# A Nanobody on a DUF739 Domain-Containing Protein: Side Chains at the Interface

The target is a DUF739 domain-containing protein from Eubacteriales, possibly only one domain of a longer chain.

Target sequence: MNKQLLQSYIVKYDGNQKNLAEALGISLSRLNAKMNCYGGAEFTQSEMAFIKARYGLGDEEFNQIFFANLVS

The site combines helical residues (Glu22, Ala23, Leu24, Arg30, Lys34, Gln45, Ser46, Glu47, Ala49, Phe50, Ala53, Arg54) with loop residues (Gly25, Ile26, Ala41, Glu42, Thr44). It offers a greasy patch around Phe50, basic charge at Arg30 and Lys34, and acidic charge at Glu22, Glu42 and Glu47.

The binder is a nanobody, numbered sequentially along its chain.

Starting binder sequence: QVQLQESGGGLVQAGGSLRLSCVASGRSISDDLMVWFRQAPGKERKFVAAITRTSTLYAESVKGRFTISRDNAKNTVHLQMNSLKPEDTAVYYCHSSSRDDDAEYWGKGTQVTVSS

In the starting model, binder residues Leu33, Ala50 and Leu57 line the Phe50 patch, while the CDR3 loop supplies most of the polar contacts. The structures and the binding effects here are all computed, not measured, so experiments could disagree. Each mutant is compared with the reference, meaning the best design so far; a mutant predicted to bind better becomes the new reference.

1. The first mutant carries phenylalanine in place of Arg99 and leucine in place of Asp102, both in CDR3. In the reference, Arg99 rests against target Gly25. Asp102 forms salt bridges with target Arg30 and Lys34, touches Ala41 and hydrogen-bonds to the backbone of Glu42. Claim: this double mutant is a better binder than the reference. Agree or disagree? Prediction: Disagree; it binds far worse. The modelled pose is too uncertain to read new contacts from. A likely reason is that two charged side chains become greasy ones that cannot hydrogen-bond, though the two replacements cannot be judged separately.

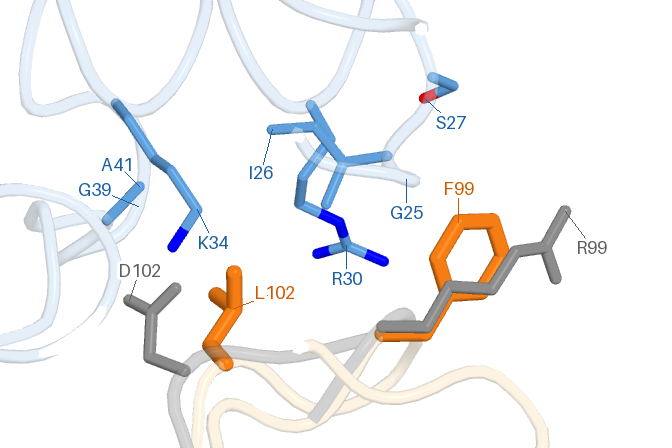
Close-up of phenylalanine in place of Arg99 and leucine in place of Asp102, with the old side chains gray, the new ones orange and target residues, including Arg30, Lys34 and Ala41, blue. Here and below, any dashes link polar atoms that lie close in one sampled model; the text follows the consensus of the predictions, so the two can differ.

2. The next mutant has tyrosine in place of Arg99, the CDR3 residue that rests against target Gly25. Would you expect this to destabilise the binder–target complex? Prediction: No, complex stability likely stays about the same, and the reference is unchanged. Tyr99 makes only light contact with target Gly25, Ile26 and Arg30. Tyrosine is large and keeps a polar group, which may be why it can stand in for arginine here.

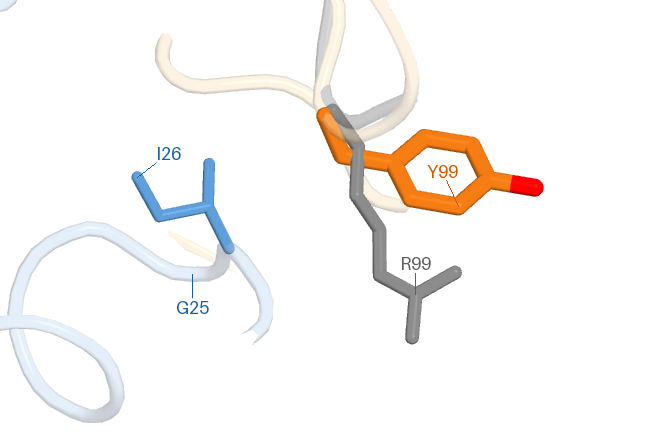
Close-up of tyrosine in place of Arg99, with target residues Gly25 and Ile26.

3. Consider lysine in place of Asp100, a CDR3 residue that sits only loosely near target Arg30. Does this replacement weaken binding? Prediction: Yes, it does, so the reference stands. Lys100 is still only loosely near Arg30. Around it, binder Arg99 gains a hydrogen bond to the backbone of target Gly25, but Asp102 loses its bond to the backbone of Glu42 and ends up near the like-charged Glu47. The probable trouble is a positive charge brought close to the positive Arg30.

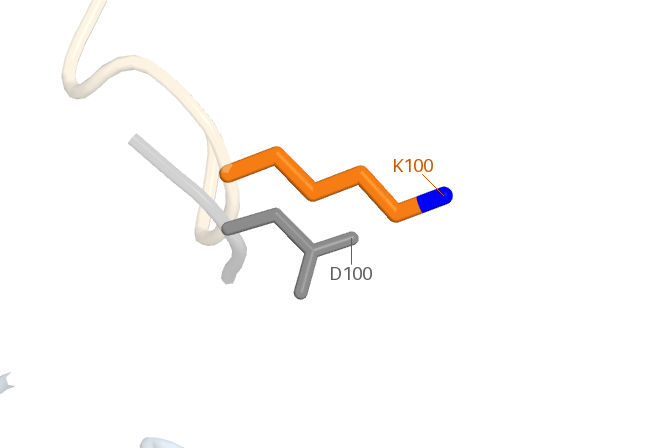
Close-up of lysine in place of Asp100; no target residue is close enough to be drawn.

4. Now serine goes in place of Asp102, the CDR3 residue with salt bridges to target Arg30 and Lys34, contact with Ala41 and a hydrogen bond to the backbone of Glu42. What does this do to binding? Prediction: It strengthens binding, and Ser102 is carried forward. Serine gives up the salt bridges but hydrogen-bonds to Arg30 and still reaches the backbone of Glu42. Perhaps a small, neutral, polar side chain suits a spot with both basic and acidic neighbours, though the contacts alone do not clearly explain the gain.

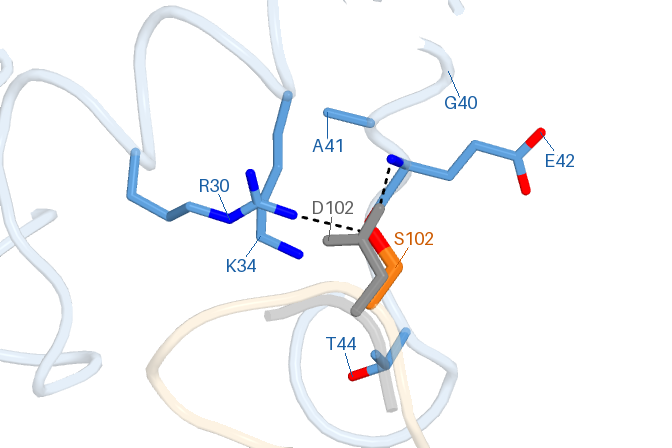
Close-up of serine in place of Asp102, with target residues including Arg30, Lys34, Ala41 and Glu42.

5. Position 99 returns, this time with leucine in place of Arg99, which in the current reference lies against target Ile26. Relative to the reference, is this mutant a tighter or a looser binder of the target? Prediction: Looser, by a large margin, so Arg99 stays. No trustworthy pose emerges, so the new contacts are unknown. Leucine lacks the polar group that arginine and tyrosine share, which may matter, but one modest contact with Ile26 does not account for so large a loss.

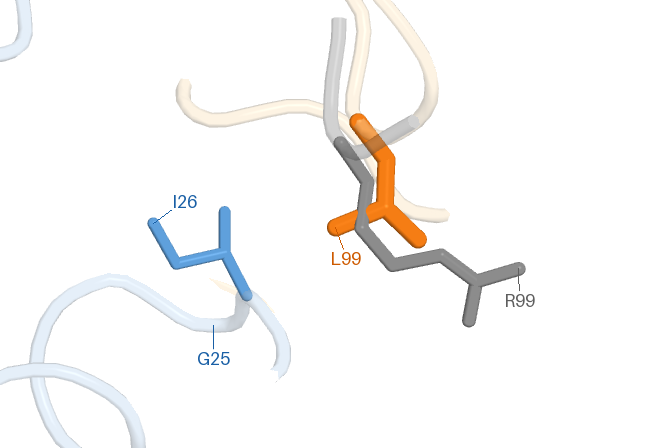
Close-up of leucine in place of Arg99, with target residues Gly25 and Ile26.

6. In CDR1, methionine is placed in place of Leu33, which touches target Ser46, Glu47 and Phe50. Quick sanity check on this replacement: gain, loss, or wash? Prediction: Gain, and Met33 joins the reference. Methionine keeps all three contacts and adds one with target Leu24. Its longer, flexible, greasy side chain probably covers more of the surface.

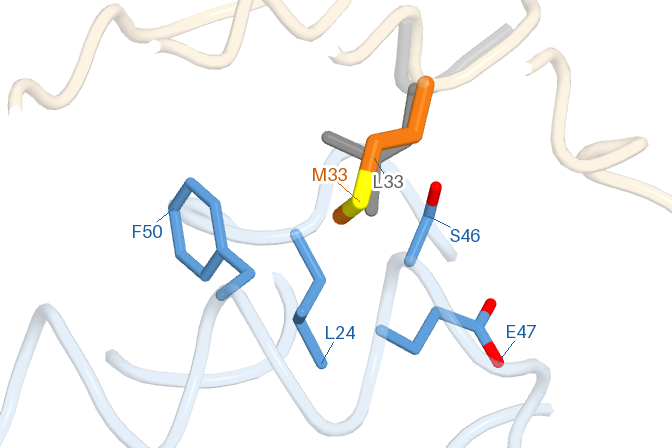
Close-up of methionine in place of Leu33, with target residues Leu24, Ser46, Glu47 and Phe50.

7. Next comes glutamine in place of Glu104, a CDR3 residue that lies against target Thr44 and hydrogen-bonds to the backbone of Gln45. Claim: this mutant is a better binder than the reference. Agree or disagree? Prediction: Disagree; it's about equal, and Glu104 is kept. Gln104 repeats both contacts. The two side chains are nearly the same size and both polar, so the negative charge itself seems to matter little here.

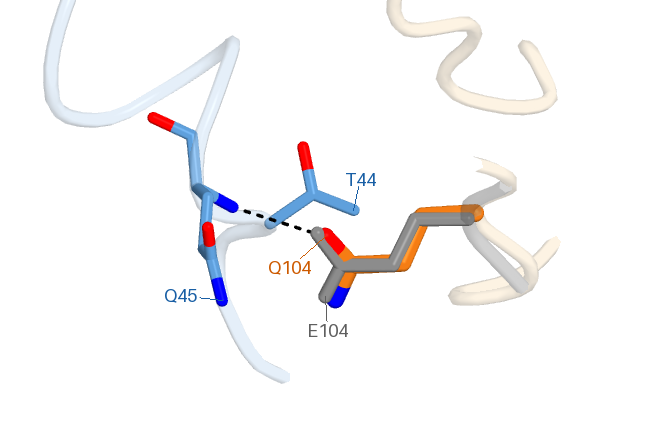
Close-up of glutamine in place of Glu104, with target residues Thr44 and Gln45.

8. Take aspartate in place of Ser97, a CDR3 residue that touches target Thr44 and hydrogen-bonds to it. Would you expect this to destabilise the complex? Prediction: Yes, the complex is likely strongly destabilised, and the reference does not change. Asp97 keeps both contacts with Thr44 but brings a negative charge near target Glu47, and that repulsion is the likely problem. Elsewhere, binder Arg99 loses Ile26, while Ser102 and Glu104 lose their hydrogen bonds to the backbones of Glu42 and Gln45.

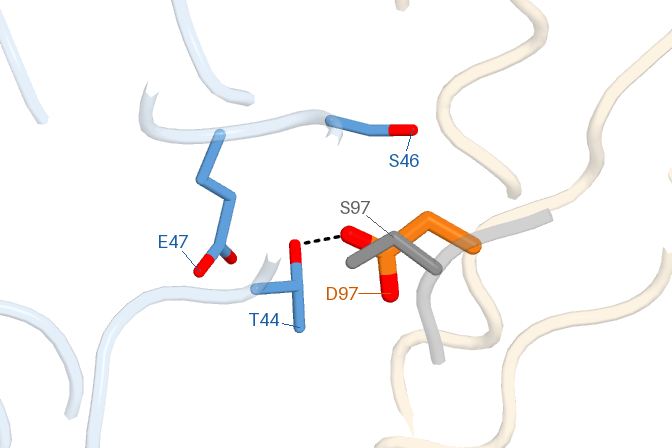
Close-up of aspartate in place of Ser97, with target residues Thr44, Ser46 and Glu47.

9. In CDR2, leucine goes in place of the binder's Ala50, which sits against the target's Phe50. Does this replacement weaken binding? Prediction: Yes, severely, so Ala50 remains. The model settles on no reliable pose, and no new contacts can be described. A plausible reading is that the larger side chain does not fit in the space alanine fills.

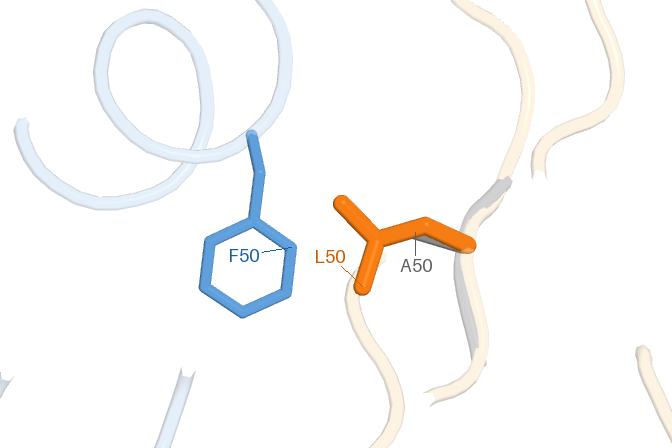
Close-up of leucine in place of the binder's Ala50, laid onto the earlier design's pose, with target residue Phe50.

10. Here alanine stands in place of Ser97, whose contacts are a hydrogen bond and close packing with target Thr44. What does this do to binding? Prediction: It weakens binding greatly, and Ser97 is retained. Ala97 still lies against Thr44, but the hydrogen bond is gone. Since alanine is only slightly smaller, the missing polar group is the likely cause.

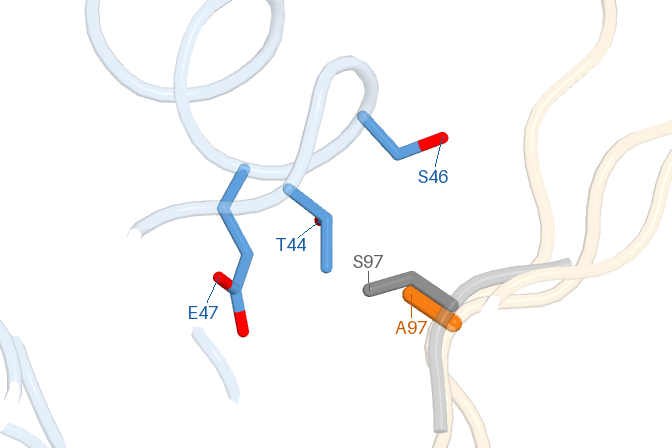
Close-up of alanine in place of Ser97, with target residues Thr44, Ser46 and Glu47.

11. This mutant combines serine in place of Thr52 in CDR2 with threonine in place of Ser97 in CDR3. Thr52 hydrogen-bonds to the backbone of target Ala23 and touches Leu24 and Phe50; Ser97 bonds to and touches Thr44. Relative to the reference, is the double mutant a tighter or a looser binder? Prediction: Looser, and neither replacement is kept. Ser52 keeps its hydrogen bond and Leu24 but loses Phe50, as expected of a side chain one methyl smaller. Thr97 keeps both contacts with Thr44. Binder Ser102 swaps its bond to the Glu42 backbone for one to Lys34. The blame cannot be divided between the two changes.

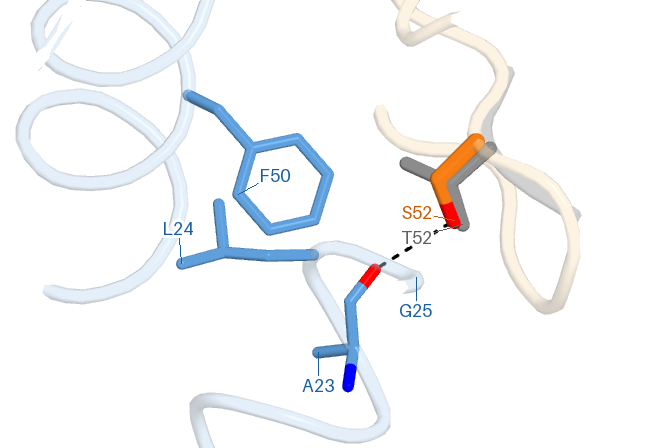
Close-up of serine in place of Thr52, with target residues Ala23, Leu24, Gly25 and Phe50.

12. Methionine is tried in place of the binder's Ala50, still against the target's Phe50. Quick sanity check: gain, loss, or wash? Prediction: Loss, and a large one; alanine stays. Again the pose is too doubtful to yield contacts. Methionine is flexible where leucine is branched, yet both fare badly, which points to size as the likely obstacle.

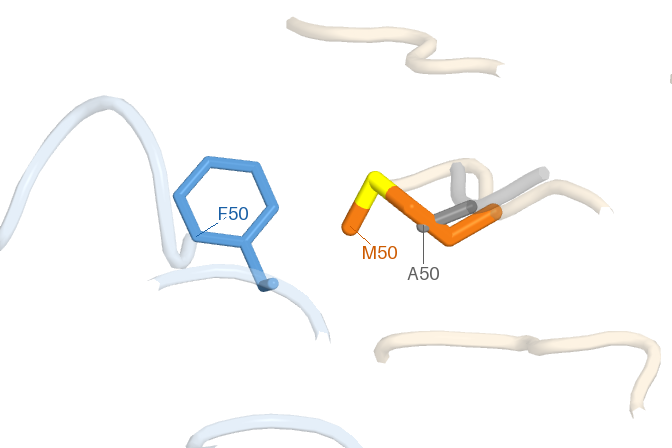
Close-up of methionine in place of the binder's Ala50, with target residue Phe50.

13. Isoleucine now takes the place of Thr52, which hydrogen-bonds to the backbone of target Ala23 and touches Leu24 and Phe50. Claim: this mutant is a better binder than the reference. Agree or disagree? Prediction: Disagree; it binds far worse, and Thr52 holds its place. Ile52 still touches Leu24 and Phe50 but cannot make the hydrogen bond, a likely cause of the loss. Neighbouring Thr54 and Ser55 also lose their bonds to the backbones of Glu22 and Ala23.

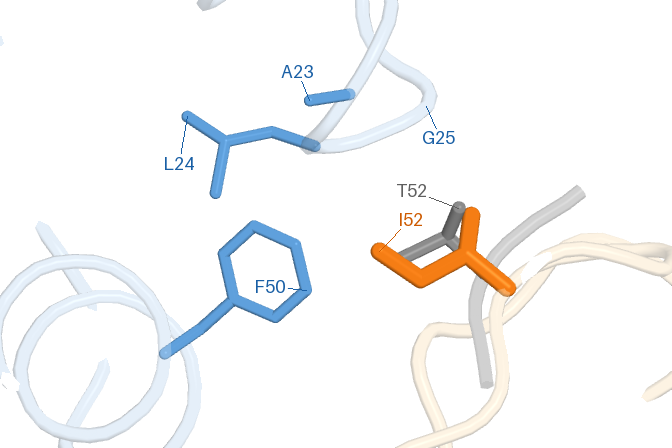
Close-up of isoleucine in place of Thr52, with target residues Ala23, Leu24, Gly25 and Phe50.

14. Two replacements come together: isoleucine in place of Ser55 in CDR2 and serine in place of His95 in CDR3. Ser55 hydrogen-bonds to the backbone of target Ala23; His95 both bonds to and touches Ser46. Would you expect this to destabilise the complex? Prediction: No, the complex is likely stabilised, and both replacements enter the reference. Ile55 lies against Ala23 and Phe50, a greasy match that may help, while Ser95 keeps its bond to Ser46. Binder Thr52 now also touches Ala23, Thr54 touches Glu22, and Glu104 bonds to Thr44. Which change matters more is unknown.

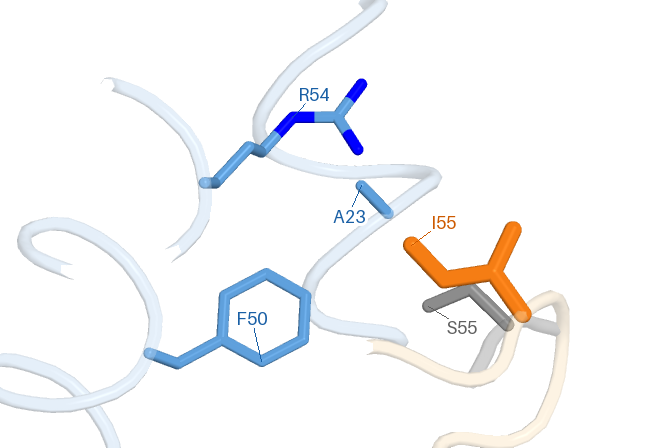
Close-up of isoleucine in place of Ser55, with target residues Ala23, Phe50 and Arg54.

15. Glycine is set in place of Thr52, which hydrogen-bonds to the backbone of target Ala23 and touches Ala23, Leu24 and Phe50. Does this replacement weaken binding? Prediction: Yes, by a wide margin, so threonine remains. Gly52 has no lasting contact with the target, presumably because it has no side chain to offer. Nearby Thr54 also loses its hydrogen bond and its packing at Glu22.

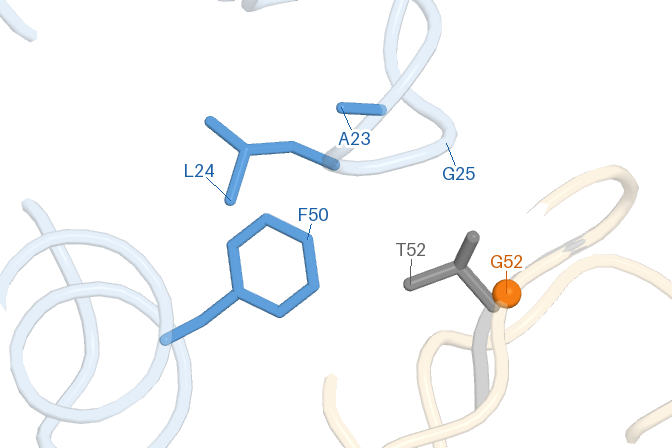
Close-up of glycine in place of Thr52, with target residues Ala23, Leu24, Gly25 and Phe50.

16. Another pair: histidine in place of Leu57 in CDR2 and asparagine in place of Arg99 in CDR3. Leu57 covers target Phe50, Ala53 and Arg54, while Arg99 touches Ile26. What does this do to binding? Prediction: It weakens binding, and the reference keeps Leu57 and Arg99. His57 gains a hydrogen bond to the backbone of Ala53 and still touches Ala53 and Arg54, but loses Phe50. Asn99 is only loosely near Gly25, Ile26 and Arg30, and the backbone of binder Asp101 now bonds to Arg30. Trading a greasy side chain for a polar one beside Phe50 may hurt, but the pair cannot be untangled.

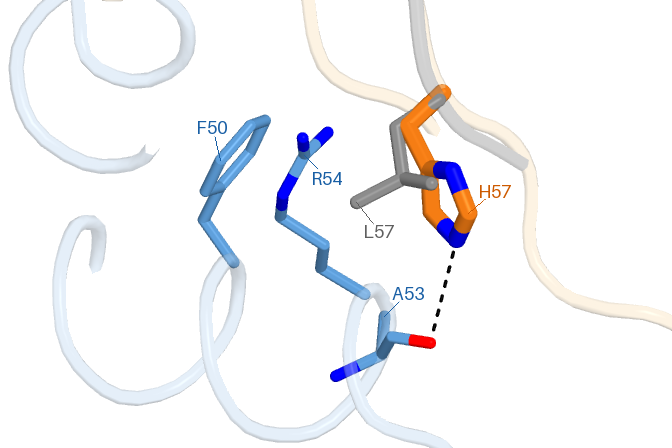
Close-up of histidine in place of Leu57, with target residues Phe50, Ala53 and Arg54.

17. Back in CDR1, isoleucine is placed in place of Met33, which touches target Leu24, Ser46, Glu47 and Phe50. Relative to the reference, is this mutant a tighter or a looser binder? Prediction: Much looser, so Met33 stays. Ile33 keeps Leu24 and Glu47 but loses Ser46 and Phe50, probably because its side chain is shorter. Binder Ala50, Ile55 and Ser97 also lose their packing against Phe50, Ala23 and Thr44.

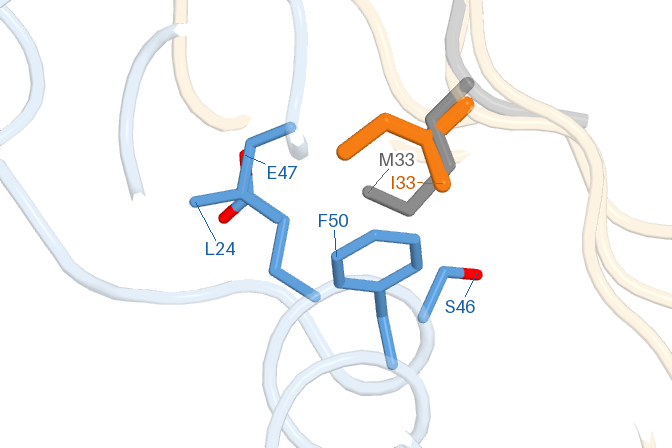
Close-up of isoleucine in place of Met33, with target residues Leu24, Ser46, Glu47 and Phe50.

18. This mutant has asparagine in place of Ser97 and leucine in place of Asp101, both in CDR3. Ser97 bonds to and touches target Thr44; Asp101 hovers near Arg30 and Lys34. Quick sanity check: gain, loss, or wash? Prediction: Loss, and a heavy one; neither replacement is adopted. Asn97 even adds a hydrogen bond to Ser46, but Leu101 has no steady contact, and binder Thr54, Ile55 and Arg99 lose their packing against Glu22, Ala23 and Ile26. Removing a negative charge near two positive ones may contribute, though the two changes are not separable.

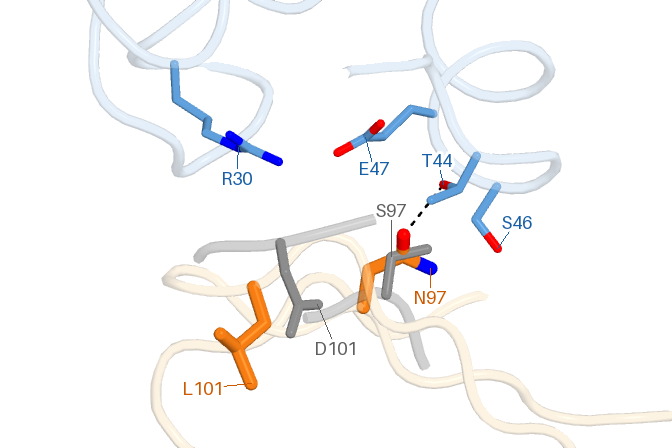
Close-up of asparagine in place of Ser97 and leucine in place of Asp101, with target residues Arg30, Thr44, Ser46 and Glu47.

19. Finally, tyrosine goes in place of Thr54 in CDR2 and phenylalanine in place of Ser102 in CDR3. Thr54 touches target Glu22 and hydrogen-bonds to its backbone; Ser102 bonds to Arg30 and to the backbone of Glu42, which it also touches. Claim: this double mutant is a better binder than the reference. Agree or disagree? Prediction: Disagree; it binds far worse, and the reference is unchanged. Tyr54 touches Glu22 and Gly25, and Phe102 touches Arg30, Gly40 and Ala41, but the hydrogen bonds from both positions are gone, a likely part of the loss. Binder Thr52 also loses Ala23. Neither replacement can be blamed alone.

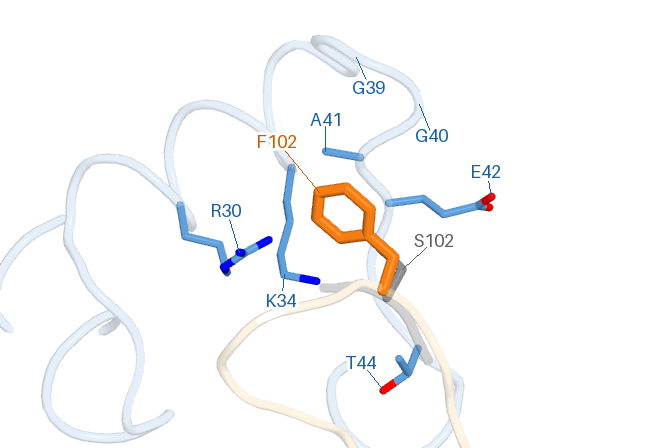
Close-up of phenylalanine in place of Ser102, with target residues including Arg30, Gly40, Ala41 and Glu42.

The best design overall is therefore the reference from mutant 14, which carries Met33, Ile55, Ser95 and Ser102. It is predicted to bind far better than the starting binder.

Final binder sequence: QVQLQESGGGLVQAGGSLRLSCVASGRSISDDMMVWFRQAPGKERKFVAAITRTITLYAESVKGRFTISRDNAKNTVHLQMNSLKPEDTAVYYCSSSSRDDSAEYWGKGTQVTVSS

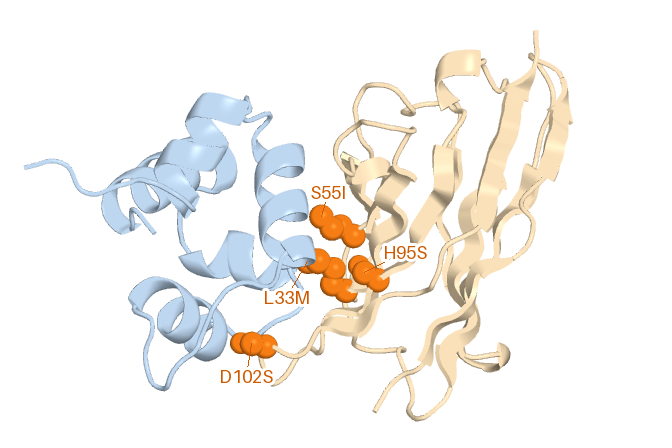
The whole final complex, with the target pale blue, the binder pale orange and the side chains that differ from the start shown as orange spheres.

What does this target want from a binder? Around its Phe50, the predictions favor greasy side chains of the right size. Position 33 wants a long, flexible one: methionine beats leucine, and isoleucine falls far behind methionine. Position 50 wants alanine, since leucine and methionine both fail there. Leucine at 57 and isoleucine at 55 look suitable, but each was tested only alongside another change.

Position 52 favors threonine, which both hydrogen-bonds and fills space. Isoleucine loses the bond, glycine loses everything, and serine did worse in a paired test. Position 97 favors serine: alanine and aspartate are each much worse, and threonine and asparagine appeared only in weaker pairs.

Near Arg30 and Glu42, position 102 prefers serine to aspartate; leucine and phenylalanine there belonged to failing pairs. Position 99 accepts arginine or tyrosine but not leucine, and position 104 accepts glutamate or glutamine. Avoid a positive charge at 100, a negative one at 97 near Glu47, and bulk at 50. Above all, the predictions favor keeping small hydrogen-bonding side chains where they already fit, even when a larger replacement would touch more of the target.